Our target is bacterial holo-[acyl-carrier-protein] synthase.

Its sequence is: MGLGIDIVEVERIKKAIETTKGFREKVFTANEISYCEKRKNKYENYAGRFAAKEALVKALGQGFTKYSFLDIEITNDALGKPTINFKDKKIDVSISHEKHYAVAMVIIEEE

The starting minibinder is: SIRDGIVSSKIIIDVPMYQLLVEEGKEEEAEAVLRKIKDLLYNKLSEKAQAEMEAKLRELGII

Backbone model:
């Protein structure tokens, strides 16, 4: 069982997306972008997904550096619950966000 | 700590920004981002968090 948690400043994500051409597409999948752009608080949603990706990296271990942000995809089921697609692993994720910060926690289930 | 977590997150956000700027040949802007990464790494993280982040950045070839 692996466990990871991360906290992200919403304004930092907003600034990166708005000021660096290609940042959004380098970090987020097309599906993630489609979802976030439909949200009232889109930058909170982007920050939440970023936090979830980093929480997963932490859950995998400190030396895990050979991944692309695009290899990790957060999706939402019919009830809006976030899920993570990563190398067919069974992964639980929880995301919370507000105006200034987003937080995510990830548990990698054994097997 | 919460402070180390927030600082570490700032560094990790800057990594893809730096990589894109290098790829686009925007050397002055890439260097500015790298200076920010180094300032956060060496001046804002605790010694333990610094060692962990430094190892990660070296594996990525950023520093």
């Amino acid at each position: 069982m692996g466990l990871g948690i991360d906290i992200v400043e919403v304004e930092r994500i907003k600034k990166a997306i708005e000021t660096t051409k290609g940042f959004r597409e380098k970090v987020f999948t097309a599906n993630e972008i489609s979802y976030c752009e439909k949200r009232k608080n889109k930058y909170e949603n982007y920050a939440g997904r970023f936090a979830a990706k980093e929480a997963l990296v932490k859950a995998l271990g400190q030396g895990f550096t050979k991944y692309s942000f695009l290899d990790i995809e957060i999706t939402n089921d019919a009830l809006g619950k976030p899920t993570i697609n990563f190398k067919d692993k069974k992964i639980d994720v929880s995301i919370s966000h507000e105006k200034h910060y987003a937080v995510a926690m990830v548990i990698i289930e054994e097997e | 700590s919460i402070r180390d977590g927030i600082v570490s997150s700032k560094i990790i956000i800057d990594v893809p920004m730096y990589q894109l700027l290098v790829e686009e040949g925007k050397e002055e802007e890439a260097e500015a981002v790298l200076r920010k990464i180094k300032d956060l790494l060496y001046n804002k993280l605790s010694e333990k968090a610094q060692a962990e982040m430094e190892a990660k950045l070296r594996e990525l070839g950023i520093i």

All the structures and binding effects here are computed predictions; none has been measured.

We begin with P16M and L20D, both in the binder's first helix. P16 rests against target F23, K26, V27 and F69, and L20 against target G22, F23 and K26. The predicted affinity goes down, so the starting design remains our parent. The variant has no reliable bound pose. An aspartate beside the target's F23 ring may be costly, but we cannot separate the two mutations.

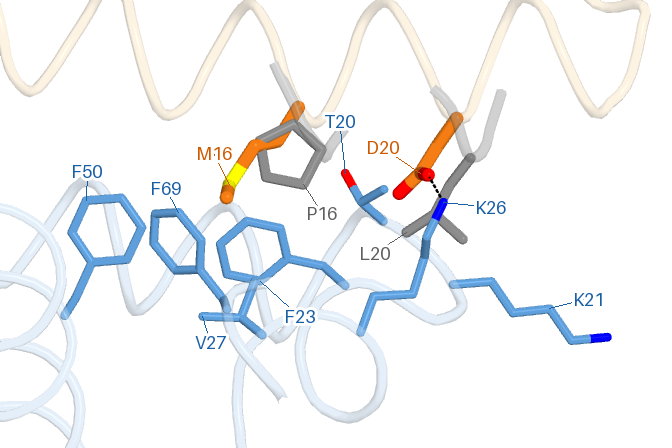
P16M and L20D near target F23, K26, V27 and F69, with old side chains in gray, new ones in orange and target residues in blue. These views use one predicted model apiece and draw its polar contacts as dashes; a bond that most other predictions lack is treated as absent in the text.

In the third helix we try E52N, where the glutamate makes no consistent contact with the target. This variant is predicted to bind about as well as the parent, which we keep. The asparagine makes no lasting contact either, which probably explains the indifference.

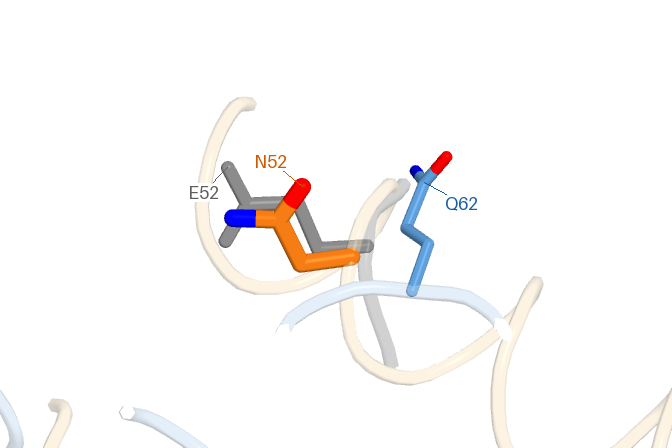
E52N, shown with target Q62.

Now L20A shortens the leucine lying against target G22, F23 and K26. Introducing it leaves the predicted affinity roughly unchanged, and we stay with leucine. The alanine only grazes that patch. Binder L21 and E24 pick up target T20 and K21, while I6, P16 and M17 lose touch with target E9, K26 and F23, respectively. These gains and losses may offset each other.

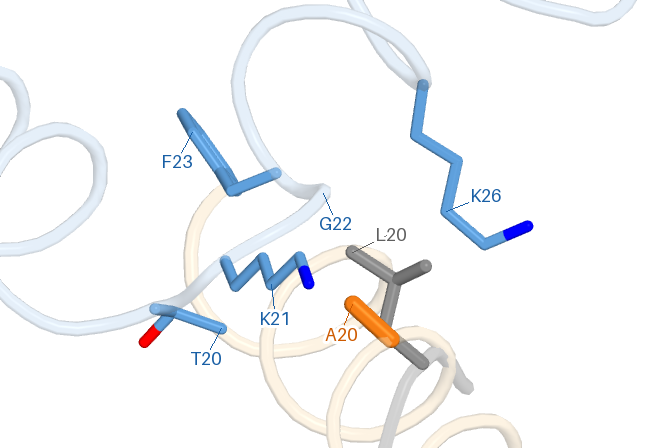
L20A beside target T20, K21, G22, F23 and K26.

Next come I6L and S9Y together. I6 leans on target E9, and S9 hydrogen-bonds to the backbone of target I7, in a strand. Given this pair, we would expect greatly diminished binding, so the parent stands. No convincing complex emerges. Tyrosine may be too large to fit where serine reaches the backbone, though I6L could also contribute.

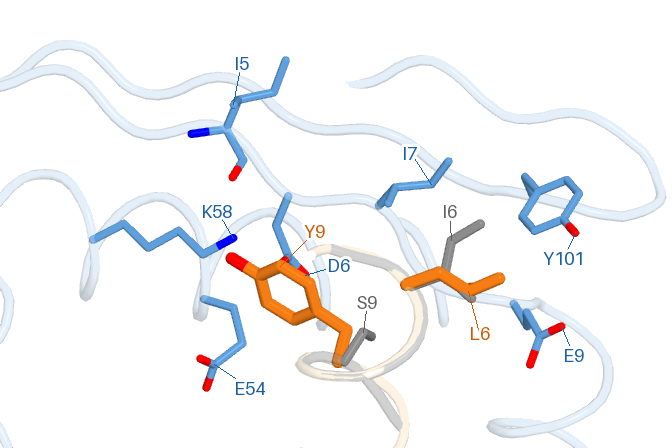
I6L and S9Y laid onto the parent's pose, near target D6, I7 and E9.

With K56Q, we change a third-helix lysine that only brushes target T65. The predicted affinity goes up, and this becomes the parent. Q56 settles against target G63, F64 and T65 and hydrogen-bonds to the F64 backbone. Elsewhere, binder S9 gains a hydrogen bond to target D6, I12 meets target F69 and V15 meets target F64, while I6 leaves target E9. The likely benefit is a side chain that can engage the backbone and so anchor the third helix.

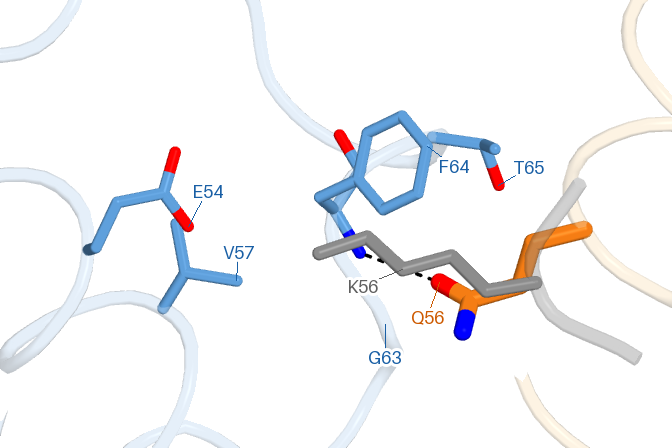
K56Q with target G63, F64 and T65.

Back in the first helix, E24Y replaces a glutamate in glancing contact with target K21. For this variant, the modelled interface binds far worse, and we set it aside. The binder can no longer be placed with confidence, so contacts offer no explanation; perhaps the ring is too bulky beside this target loop.

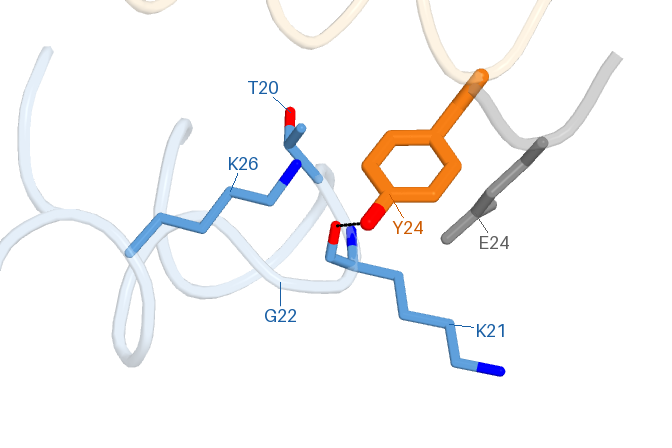
E24Y near target T20, K21, G22 and K26.

Now we pair L20E with L60F. In this parent, L20 sits against target T20, G22, F23 and K26, and L60, in the third helix, against target F64 and T65. Introducing both sharply lowers the predicted affinity, and neither is kept. There is no dependable pose to inspect. The new charge, the added bulk or both could be responsible.

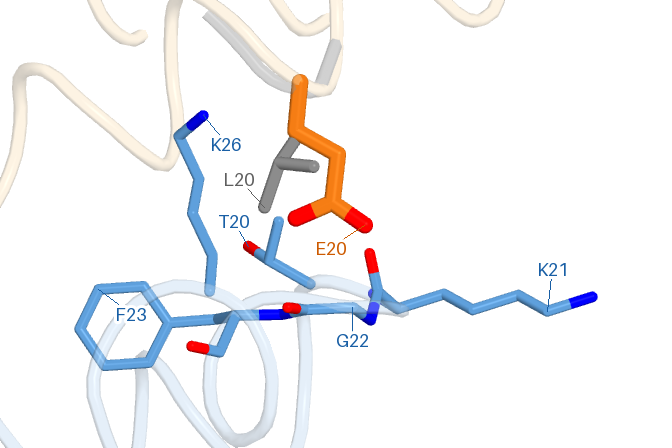
L20E from the double variant, laid onto the parent's pose near target T20, G22, F23 and K26.

What about L20E alone, at that same patch of target T20, G22, F23 and K26? Given this mutation, the model expects much weaker binding, so leucine stays. Again no reliable pose appears, and L60F is evidently not needed for the damage. Since alanine was tolerated in the earlier parent, the likely problem is burying a negative charge, even with target K26 nearby. That also fits the variant containing L20D.

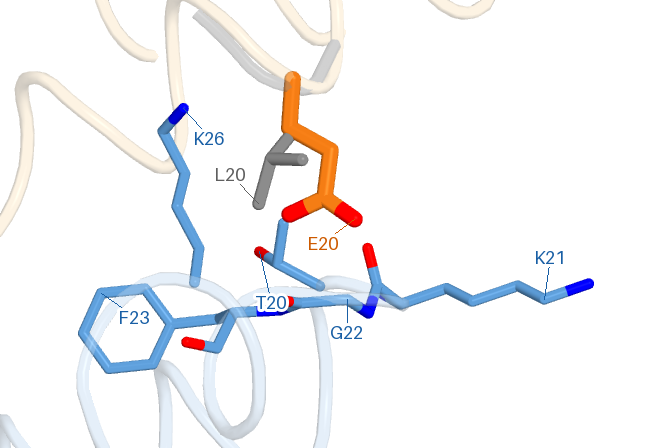
L20E alone, laid onto the parent's pose near target T20, G22, F23 and K26.

E24Q returns us to the glutamate that skims target K21. The computed affinity rises, and we adopt this parent. Q24 hydrogen-bonds to the backbone of target K21, binder L21 reaches target T20, and binder K10 is no longer close to the like charge of target R12. Glutamine's amide can donate a hydrogen bond to a backbone carbonyl, which charged glutamate cannot, and it plausibly has a better shape for this than tyrosine.

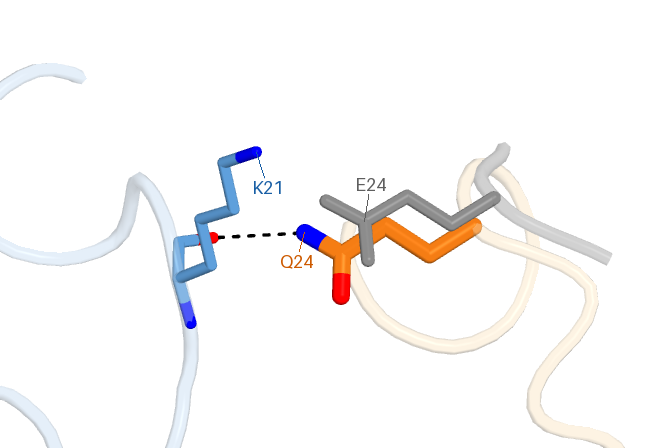
E24Q beside target K21.

The same substitution in the third helix is E59Q. Here the glutamate hydrogen-bonds to target T65 and forms a salt bridge with target K66. The variant is predicted to bind much like the parent, so E59 stays. Glutamine retains the hydrogen bond but loses the salt bridge, while binder Q56 picks up contact with target G63. The charge pair seems to add little.

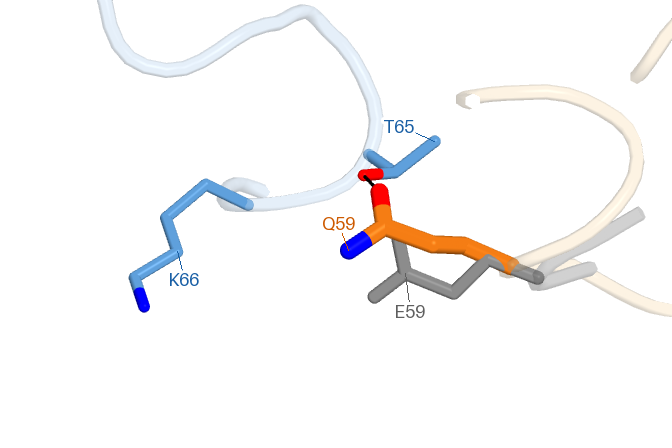
E59Q with target T65 and K66.

Next we take G5I and P16I, both in the first helix. G5 hardly reaches target D6, while P16 lies against target F23, K26, V27 and F69. Introducing the two isoleucines raises the predicted affinity, and both carry forward. Binder I5 now covers target D6 and I7, and I16 adds target F50 to the proline's partners. Binder V15 and Q19 let go of target F64 and K26. Fuller packing probably helps, as may replacing two poor helix formers, but neither mutation can claim the gain alone.

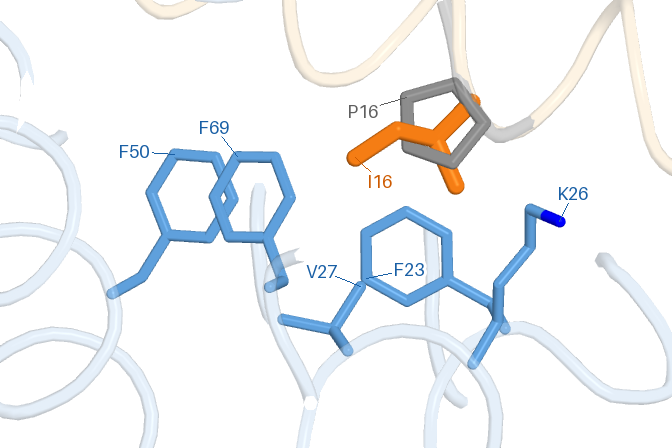
P16I among target F23, K26, V27, F50 and F69.

We revisit E59Q in this parent, where the glutamate makes only the hydrogen bond to target T65. Given the mutation, expected binding is essentially unaltered, and the parent holds. Glutamine makes the same bond, again suggesting that the charge is dispensable.

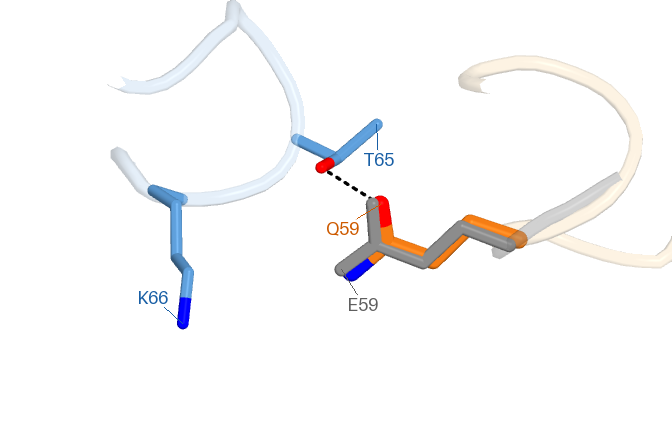
E59Q in the updated parent, beside target T65 and K66.

Now consider I12P with I16T, in the middle of the first helix. I12 contacts target E54, F64 and F69, and I16 contacts target F23, K26, V27, F50 and F69. The predicted affinity drops steeply, so we keep both isoleucines. P12 loses target F69, and T16 holds only target F23 and K26. Binder V15 regains target F64, while Q56 loses target T65. Proline may distort the helix, and the smaller, polar threonine may underfill the hydrophobic patch; their shares are unknown.

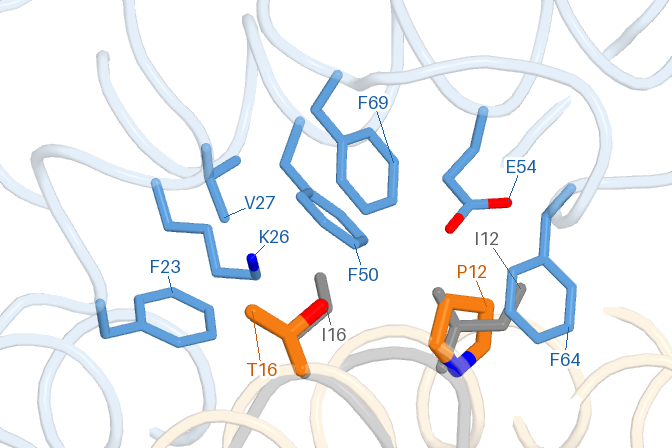
I12P and I16T with target F23, K26, V27, F50, E54, F64 and F69.

Another pair is I12R and L20W. I12 lies against target E54, F64 and F69, and L20 against target T20, G22, F23 and K26. For this variant, predicted binding is far worse, and the parent is unchanged. The arginine keeps the isoleucine's neighbors and adds a salt bridge to target E54. The tryptophan hydrogen-bonds to the backbone of target K21 but leaves target F23. Meanwhile, binder Q24 loses its own bond to that backbone, and L21 loses target T20. The new polar bonds probably cannot repay placing a charge among aromatic rings, disturbing the loop contacts, or both.

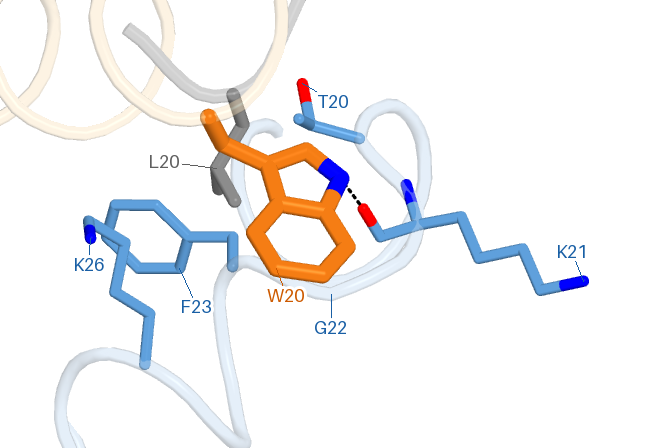
L20W near target T20, K21, G22, F23 and K26.

Q56E changes the glutamine that touches target G63, F64 and T65 and bonds to the F64 backbone. Introducing it keeps the predicted affinity about level, and we retain glutamine. Glutamate loses target T65 but preserves the other contacts, including the hydrogen bond. That supports the idea that the backbone bond, which lysine lacked, matters more than being neutral.

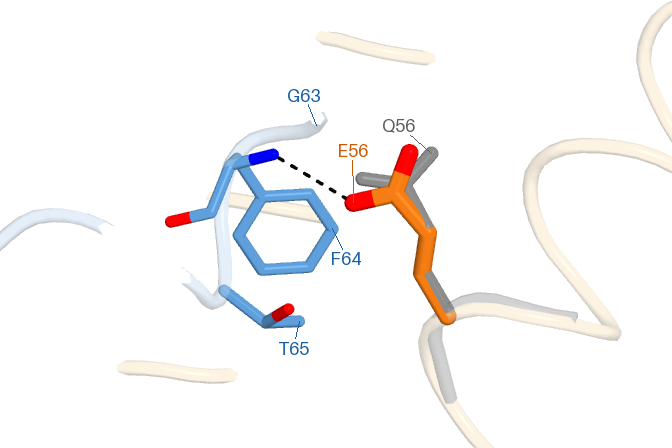
Q56E with target G63, F64 and T65.

With K10A, we trim a first-helix lysine that forms a salt bridge with target E9 and rests on target R12. Given this mutation, the model expects improved binding, and we keep it. Alanine still touches target R12, but the salt bridge is gone. Binder I13 also loses its contact with target R12, and binder D14 its salt bridge to that residue. These losses do not explain the gain, although alanine's preference for helices might contribute.

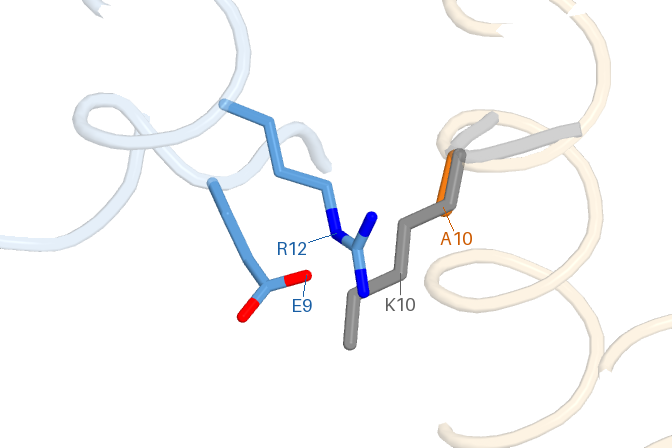
K10A beside target E9 and R12.

That variant is the best of the series. It carries G5I, K10A, P16I, E24Q and K56Q, has a confidently modelled interface, and is predicted to bind far better than the start.

Its sequence is: SIRDIIVSSAIIIDVIMYQLLVEQGKEEEAEAVLRKIKDLLYNKLSEKAQAEMEAQLRELGII

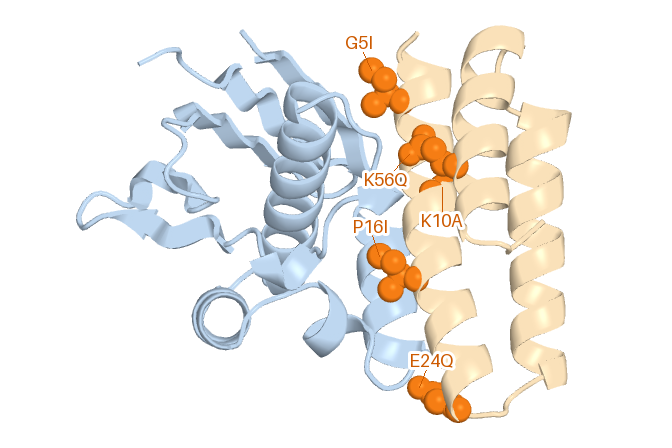
The whole final complex, with the target in pale blue, the binder in pale orange and side chains that differ from the start as orange spheres.

So what does this target want? The predictions favor a first helix with a hydrophobic face: binder I12, I13, I16, M17 and L20 cover the surface around target F23, V27, F50, F64 and F69. Binder I2, I5 and I6 extend that face along the target strand around I7, while M53 and L60 in the third helix close in on target F64.

Around this core, they favor polar side chains that reach the target's backbone: serine at binder position 9 for target I7, glutamine at 24 for target K21, and glutamine or glutamate at 56 for target F64. Salt bridges appear less valuable, since alanine outranks lysine at 10 and glutamine matches glutamate at 59.

The predictions argue against a negative charge at binder position 20 and tyrosine at 24. More tentatively, because these were tried only in pairs, they disfavor tyrosine at 9, proline or arginine at 12, threonine at 16 and tryptophan at 20.